An exposed β-sheet poses an awkward chemical problem for a binder. Greasy side chains lie beside polar backbone groups, and a partner has to cover the former without leaving the latter cut off from water and short of hydrogen bonds. The site considered here, on the YokE-like PH domain-containing protein from Staphylococcus, is made mostly of strands, with adjoining loops.

The target sequence: MILDKINPNDLFPTEQIESSVLGKMAYPMNGEIKIFEAAYVATNERLILNVDMAGEFYYRNIGYNEIQNVKLTEEALDITFEIGTFTLKDFNYEEAEQFVDYIQNK

The starting binder, a nanobody (VHH): QLQLVESGGGLVQAGGSLRLSCTASGSARTMGWFRQGPGKEREFVAYIVVLFGPTYYADSVKGRFTISRDNAKNTLYLQMNSLKSEDTAVYYCAATNLIGDELETVWGKGTRVTVSS

Folding the sequences together gives this model.
């Protein structure tokens, strides 16, 4: 699972994962829409965006002050940054609610 | 509306280098370069996944071309080294987003690259 790819040694000594939501992320690639396993992971320090692109794991660290908007519906969890809005789908709704509640209080 | 403006094309001798730029007026999920040579169909050159950063190249340009992006300037680059006459083409910047469940690609007007022997 993509959550197992997060290396504990990459976290700061006092950093803990406080909330996460596993889902799918769509990307346009080579004229097609590709669907990848993805996760939004919130720690006490930062948001970590994660994606598994055909067995290659990628991540990006986002400061909570960089988040411009968060929108949750039954079908999509959107997070907007300066470089765009990114959508997670196919998630557990209760996990997504807890995630949104956590990041809105940061 | 997303708009793309390419620059940096020109005449260069074989073996030379050239850097193309593409400034975008907005954001996209992926950005890339395509080219169309004389009498040929438009072909893929390179693209980058904007948020996460992975890059992809056509076999014909691997090792010679490097795609990159400056997020602060919202500018996509193509560094072209070891240019060959077969690289002569109009190079197009492209940006692709998802609108609902469909792809939407916006194209620039193109910038001409001529590689002389």
């Amino acid at each position: 699972m993509i959550l197992d790819k997060i290396n504990p040694n990459d976290l700061f000594p006092t950093e803990q994962i406080e909330s996460s939501v596993l889902g799918k992320m769509a990307y346009p690639m080579n004229g097609e829409i590709k669907i990848f396993e993805a996760a939004y992971v919130a720690t006490n320090e930062r948001l970590i965006l994660n994606v598994d692109m055909a067995g290659e794991f990628y991540y990006r660290n986002i400061g909570y002050n960089e988040i411009q908007n968060v929108k949750l519906t039954e079908e999509a969890l959107d997070i907007t940054f300066e470089i765009g809005t990114f959508t997670l789908k196919d998630f557990n709704y209760e996990e997504a609610e807890q995630f949104v509640d956590y990041i809105q209080n940061k | 509306q997303l708009q793309l403006v390419e620059s940096g094309g020109g005449l260069v001798q074989a073996g030379g280098s050239l850097r193309l730029s593409c400034t975008a007026s907005g954001s996209a999920r992926t950005m890339g370069w395509f080219r169309q040579g004389p009498g040929k169909e438009r072909e893929f050159v390179a693209y980058i996944v904007v948020l996460f950063g992975p890059t992809y190249y056509a076999d014909s340009v691997k090792g010679r071309f490097t795609i990159s992006r400056d997020n602060a300037k919202n500018t996509l680059y193509l560094q072209m080294n070891s240019l060959k006459s077969e690289d002569t083409a109009v190079y197009y910047c492209a940006a692709t987003n998802l609108i609902g469940d469909e792809l939407e690609t916006v194209w620039g007007k193109g910038t001409r690259v001529t590689v002389s022997s």

All structures and outcomes below were computed rather than measured. Each variant was made from the best design up to that point, called the reference, and compared with it. Numbering is sequential along each chain and follows no antibody scheme.

## Leu98 to Ile

Predicted affinity for the target increased greatly following the mutation of binder Leu98 to Ile. Leucine had rested against target Ala26, Pro28 and Ile33, and isoleucine kept those contacts while adding Tyr27. The two side chains are isomers, so the benefit probably came from shape, with a branch nearer the backbone fitting this patch more closely. This variant became the reference.

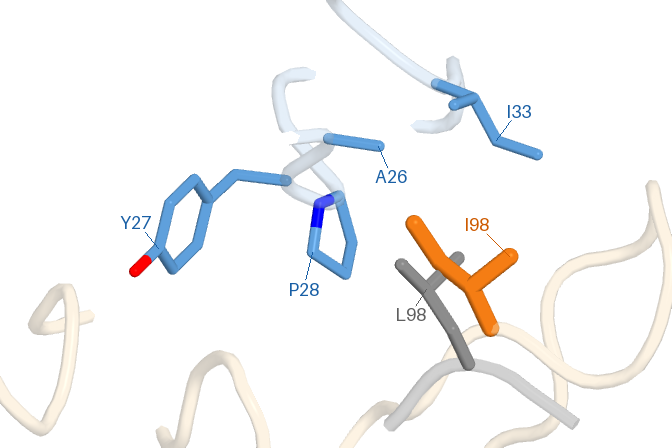
Binder Leu98 to Ile, with the old side chain in gray, the new one in orange, and target Ala26, Tyr27, Pro28 and Ile33 in blue. The close-ups each come from a single predicted structure, whose polar contacts are dashed; the description keeps to bonds found in a majority of the models.

## Glu104 to Tyr

When the binder took the mutation Glu104 to Tyr, predicted binding went down. Neither residue made a lasting contact with the target, and binder Thr30 even gained a hydrogen bond to the backbone of target Pro28. The contacts did not explain the loss, and Glu104 stayed.

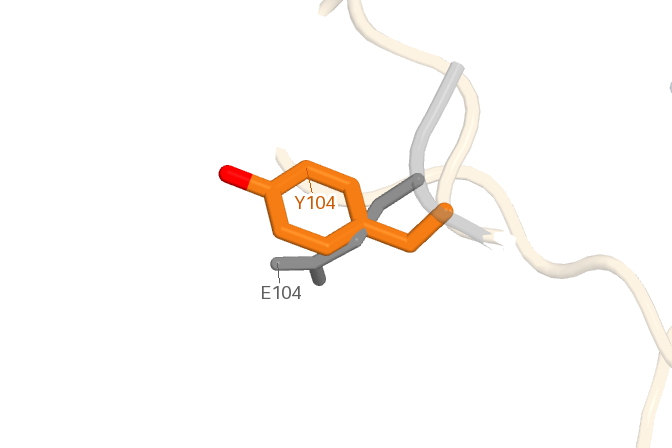
Binder Glu104 to Tyr, with no target residue near enough to draw.

## Ile98 to Tyr

After Ile98 to Tyr, the binder showed a large loss in predicted affinity. Isoleucine had fitted against target Ala26, Tyr27, Pro28 and Ile33, whereas the tyrosine variant could not be placed reliably. A large ring may have been too much for that space, though there were no trustworthy contacts to confirm it.

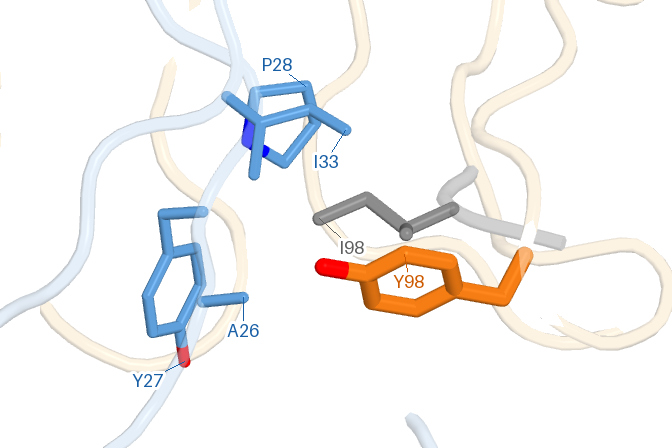
Binder Ile98 to Tyr, beside target Ala26, Tyr27, Pro28 and Ile33.

## Phe52 to Asp

Modeled next was binder Phe52 to Asp, which appeared to impair binding severely. The phenyl ring had covered a broad, mostly hydrophobic patch that included target Met25, Tyr27, Leu49, Val51, Tyr58 and Phe86. With aspartate, the binding geometry became uncertain. A short, charged side chain would cover little of that surface and be costly to strip of water.

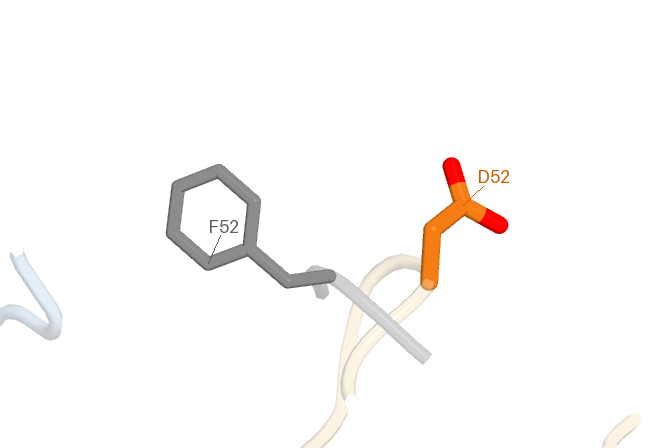
Binder Phe52 to Asp, with the old binder overlaid on the new pose and no target residue within drawing range.

## Phe52 to Met

Computed affinity decreased following Phe52 to Met in the binder. Methionine still reached target Val51, Tyr58, Arg60 and Phe86 but gave up the rest of the ring's footprint. Binder Arg29 also lost its packing against target Tyr27, while binder Thr30 gained a hydrogen bond to the target backbone. A flexible hydrophobic chain seemed a partial substitute, less damaging than aspartate, and Phe52 was retained.

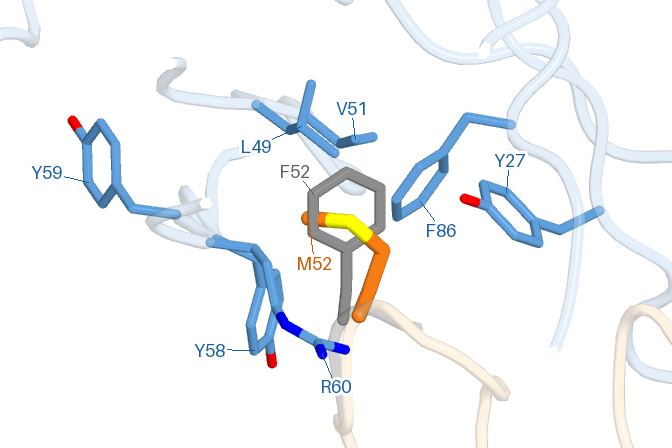
Binder Phe52 to Met, among target Tyr27, Leu49, Val51, Tyr58, Tyr59, Arg60 and Phe86.

## Tyr47 to Trp

With Tyr47 to Trp in the binder, predicted binding went down sharply. Tyrosine had only grazed target Pro28, Met29 and Asn30, and tryptophan brushed Pro28 alone. Such light contacts hardly accounted for so large an effect, although the bulkier ring may have been difficult to accommodate.

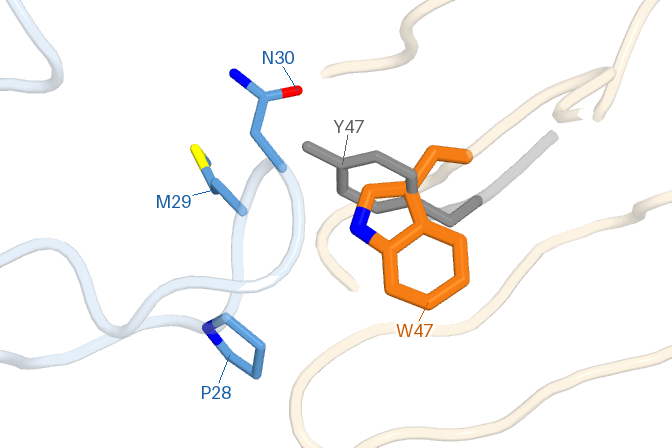
Binder Tyr47 to Trp, near target Pro28, Met29 and Asn30.

## Tyr47 to Phe

After Tyr47 to Phe, the binder roughly matched the reference in predicted affinity. Phenylalanine settled against target Met29, replacing tyrosine's glancing contacts. The hydroxyl therefore seemed dispensable in this background, with a ring of the same size in place. The reference kept Tyr47.

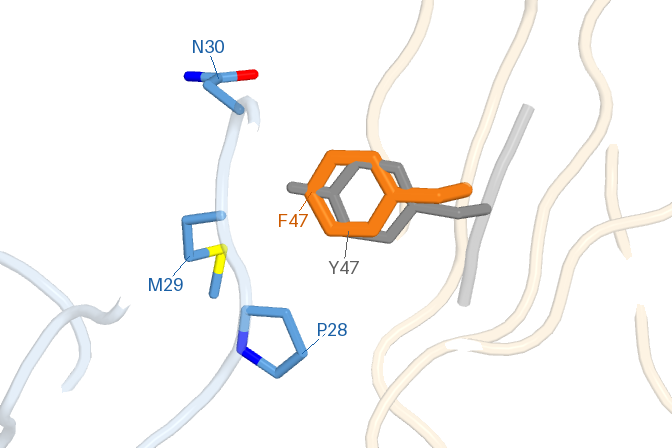
Binder Tyr47 to Phe, near target Pro28, Met29 and Asn30.

## Leu51 to Pro and Phe52 to Glu

Binder Leu51 to Pro and Phe52 to Glu were modeled together and appeared to weaken binding greatly. Leu51 had touched target Ile83, Gly84 and Phe86 and made a backbone hydrogen bond to Arg60, next to the broad patch under binder Phe52. No dependable arrangement emerged for the variant. Proline's backbone restrictions, a charge on a greasy surface, or both could have been responsible.

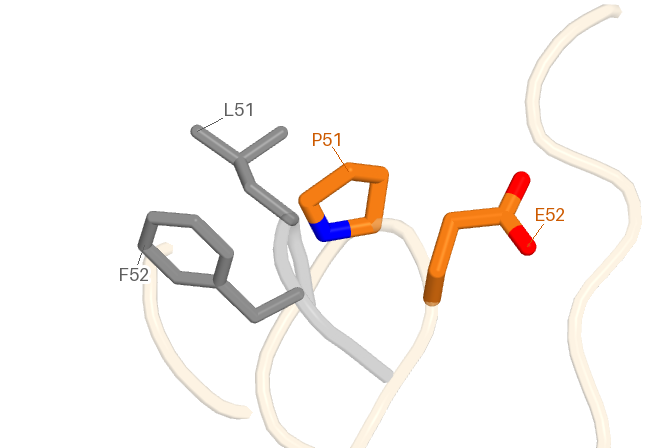
Binder Leu51 to Pro and Phe52 to Glu, with the old binder overlaid on the new pose and no target residue close enough to show.

## Tyr47 to Ala and Thr96 to Gln

The binder's predicted affinity fell steeply following Tyr47 to Ala and Thr96 to Gln. Alanine lost the ring's light hold on the target, while glutamine lay against target Pro28 as threonine had. Elsewhere, binder Asn71 parted from target Ile83, and binder Leu103 from target Glu32. The cost could not be assigned to either mutation alone.

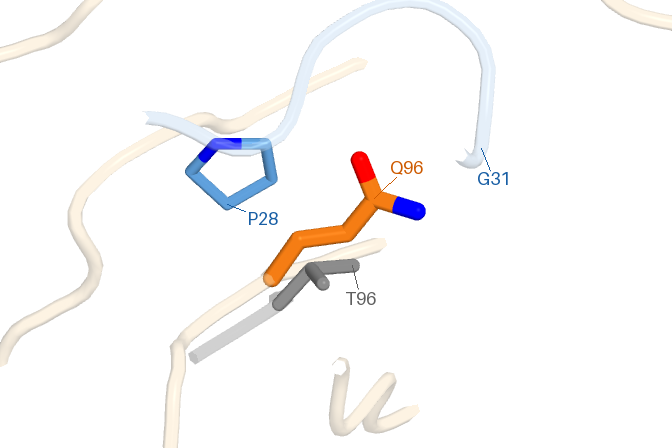
Binder Thr96 to Gln, with target Pro28 and Gly31.

## Ile98 to Lys

When the binder carried Ile98 to Lys, computed binding dropped far below the reference. Isoleucine's fit against target Ala26, Tyr27, Pro28 and Ile33 gave way to an uncertain placement. Lysine is long and ends in a charge, which probably made it a poor match for this compact, nonpolar patch.

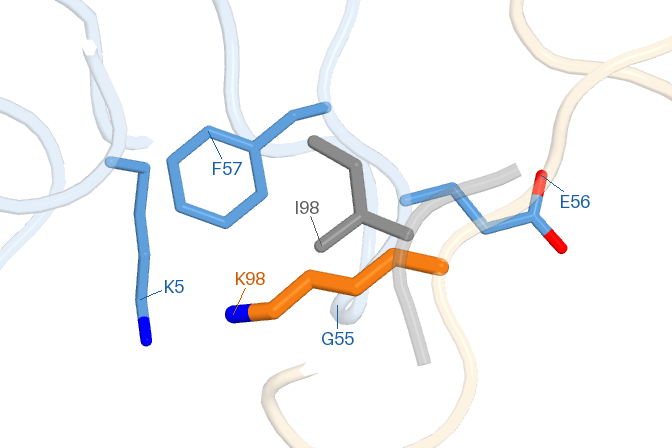
Binder Ile98 to Lys, with the old binder overlaid on the new pose and target Lys5, Gly55, Glu56 and Phe57 drawn.

## Ile98 to Trp

After Ile98 to Trp, the binder showed a heavy loss in expected affinity. Again, no reliable complex replaced the one in which isoleucine had sat against target Pro28 and its neighbors. Together with the tyrosine result, this suggested that hydrophobic surface was not enough at binder position 98 and that size and shape mattered too.

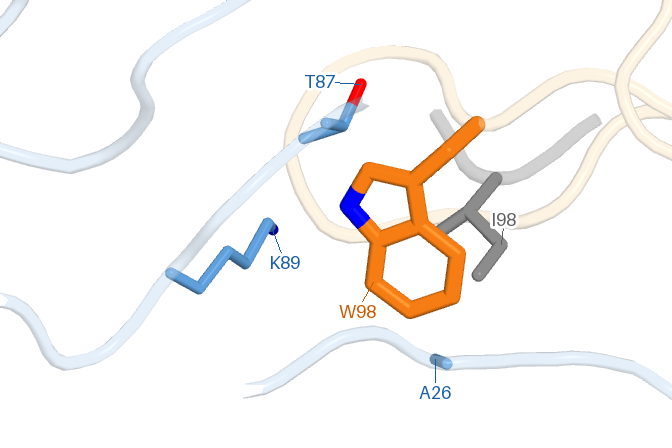
Binder Ile98 to Trp, with the old binder overlaid on the new pose and target Ala26, Thr87 and Lys89 drawn.

## Pro54 to Met

The mutation modeled here was binder Pro54 to Met, and it appeared to impair binding badly. Methionine kept proline's contact with target Tyr58 and also reached Met53. Meanwhile, binder Val49 lost target Met53, and binder Val50 replaced Leu51 against target Ile83. This reshuffling offered no clear reason for so large a drop, but it showed that a side chain can touch more of the target without improving the design.

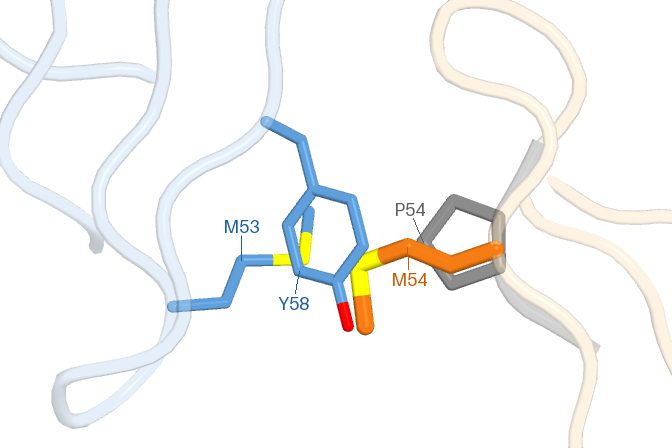
Binder Pro54 to Met, beside target Met53 and Tyr58.

## Leu103 to Tyr

Predicted affinity decreased greatly following Leu103 to Tyr in the binder. Leucine had nestled against target Pro28, Gly31, Glu32 and Ile33, around a turn between strands. The tyrosine variant had no well-defined position on the target, perhaps because a longer, rigid ring could not follow that contour.

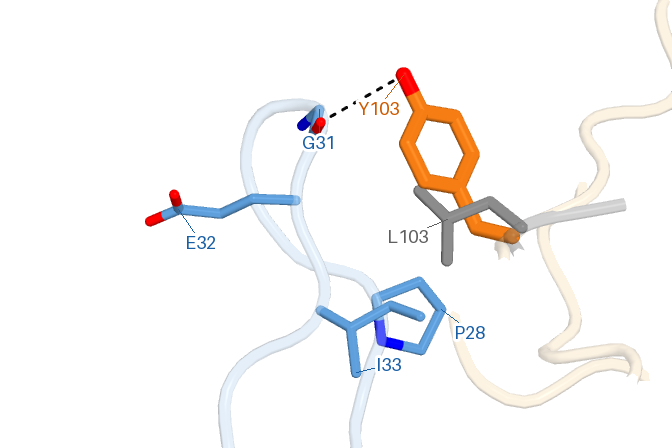
Binder Leu103 to Tyr, with target Pro28, Gly31, Glu32 and Ile33.

## Pro54 to Ile

With Pro54 to Ile in the binder, predicted binding went up. Isoleucine leaned on target Tyr58 just as proline had, and the contacts of binder Val49, Val50 and Leu51 shifted as they had with methionine. One difference lay at binder Arg29, which exchanged its hydrogen bond to the backbone of target Ala26 for bonds to target Tyr27 and Thr85.

Since methionine had fared poorly, simply removing proline was unlikely to be the explanation. The shorter, branched isoleucine may have let the binder sit better along the target strand. Ile54 joined Ile98 in the reference.

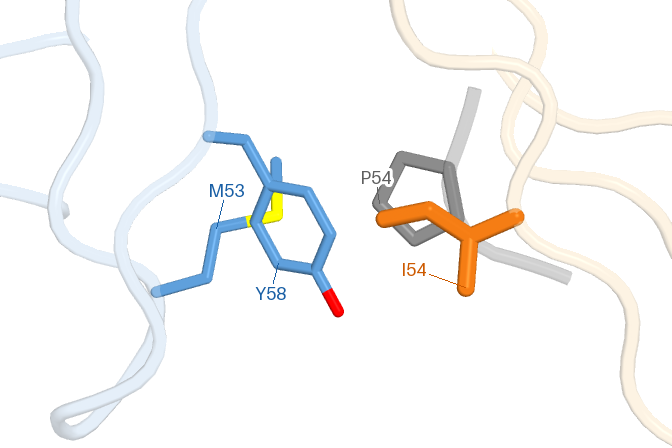
Binder Pro54 to Ile, beside target Met53 and Tyr58.

## Arg29 to Ile and Tyr47 to Ser

After Arg29 to Ile and Tyr47 to Ser, the binder showed a large loss in predicted affinity against the updated reference. Ile29 still touched target Tyr27 and Pro28 but lacked arginine's contact with Phe86 and its hydrogen bonds to Tyr27 and Thr85. Binder Ser47 lost the hydrogen bond that tyrosine made to target Asn30 in this reference.

Binder Leu51 also lost its packing and backbone hydrogen bond with target Tyr27. Weaker pairing with that strand was a plausible cause, though the mutations' separate shares were unknown.

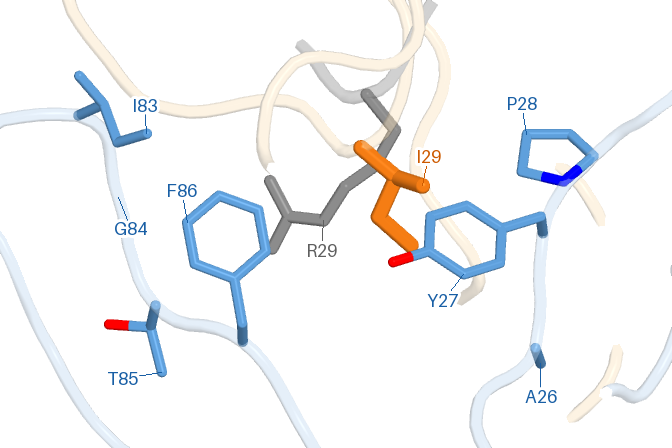
Binder Arg29 to Ile, with target residues including Tyr27, Pro28, Thr85 and Phe86.

## Thr30 to Ala and Tyr56 to Phe

Modeled as a pair, binder Thr30 to Ala and Tyr56 to Phe appeared to impair binding strongly. Alanine only skimmed target Pro28, where threonine had packed, while phenylalanine preserved tyrosine's contact with target Met29. Looser packing or the removal of either hydroxyl might have mattered, and a new contact between binder Leu51 and target Met25 did not compensate.

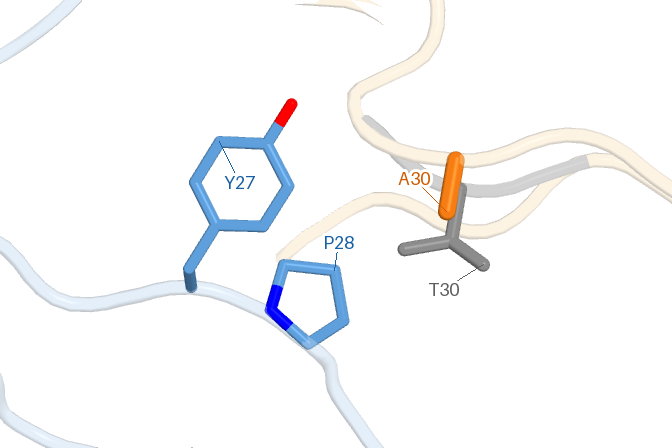
Binder Thr30 to Ala, next to target Tyr27 and Pro28.

## Arg29 to Gly and Thr96 to Glu

The binder's computed affinity increased following Arg29 to Gly and Thr96 to Glu. Glycine gave up arginine's packing and its bond to target Thr85 but kept the backbone hydrogen bond to target Tyr27, which needs no side chain. Glutamate stayed against target Pro28, reached Asn30, and formed hydrogen bonds to the backbone of Asn30 and Gly31. Binder Tyr47 also gained packing against target Met29 and Asn30, as did binder Ile54 against target Met53.

A carboxylate is well suited to the exposed backbone NH groups of a turn, which may have helped, but neither mutation was tested alone. Both were carried into the reference.

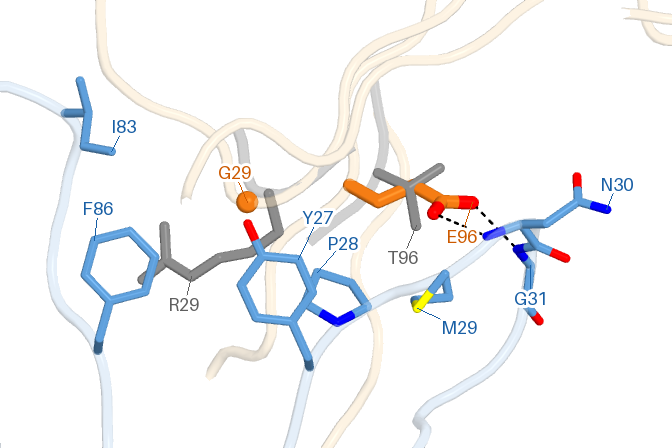
Binder Arg29 to Gly and Thr96 to Glu, with target Tyr27, Pro28, Met29, Asn30, Gly31, Ile83 and Phe86.

## Leu51 to Pro

When Leu51 to Pro was made on its own in the binder, predicted binding went down steeply. Proline retained the packing against target Tyr27 and Phe86 and the backbone hydrogen bond to Arg60, but the one to Tyr27 disappeared. Binder Gly29 lost its bond to target Tyr27 as well. Proline has no backbone NH to donate, which probably broke the pairing despite the surviving hydrophobic contacts. Leu51 stayed.

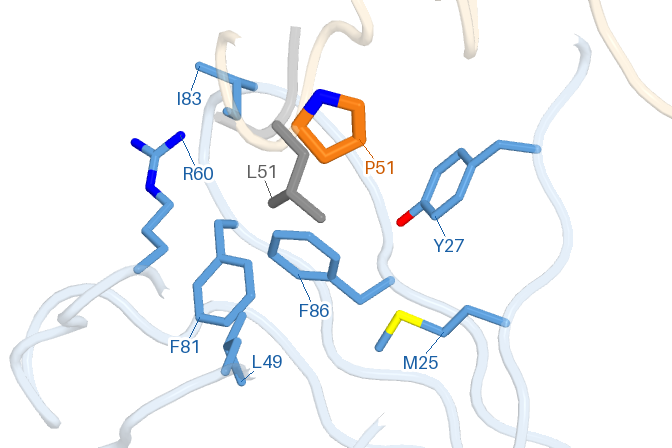
Binder Leu51 to Pro, with target residues including Tyr27, Arg60, Ile83 and Phe86.

## What the predictions favored

The best design overall combined Arg29 to Gly, Pro54 to Ile, Thr96 to Glu and Leu98 to Ile. Its predicted binding was far better than that of the start, and its interface was modeled with confidence.

Its sequence: QLQLVESGGGLVQAGGSLRLSCTASGSAGTMGWFRQGPGKEREFVAYIVVLFGITYYADSVKGRFTISRDNAKNTLYLQMNSLKSEDTAVYYCAAENIIGDELETVWGKGTRVTVSS

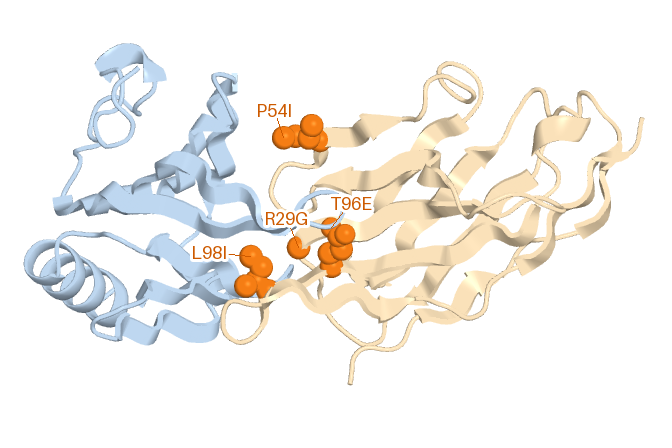
The whole final complex, with the target in pale blue, the binder in pale orange, and side chains that differ from the start as orange spheres.

The predictions favored closely fitted hydrophobic side chains on the binder: isoleucine at 98 against target Ala26, Tyr27, Pro28 and Ile33, leucine at 103 beside the turn, phenylalanine at 52 over the surface around target Val51 and Tyr58, and isoleucine at 54 against target Met53 and Tyr58. Near target Met29, binder position 47 accepted tyrosine or phenylalanine.

The favored polar contacts relied largely on backbone groups. Binder Gly29, Val50 and Leu51 used their main chains to bond to target Tyr27, while binder Thr30 and Glu96 engaged the target backbone at Pro28, Asn30 and Gly31. The support for Gly29 and Glu96 applied only to the pair, and a salt bridge from binder Asp101 to target Lys89 went untested.

On the binder, the predictions argued against aromatic rings or lysine at 98, tyrosine at 103 or 104, tryptophan at 47, an acid at 52, methionine at 52 or 54, and proline at 51. They favored a binder that covered each greasy patch with a side chain of matching shape and kept its backbone free to pair with the target's strand.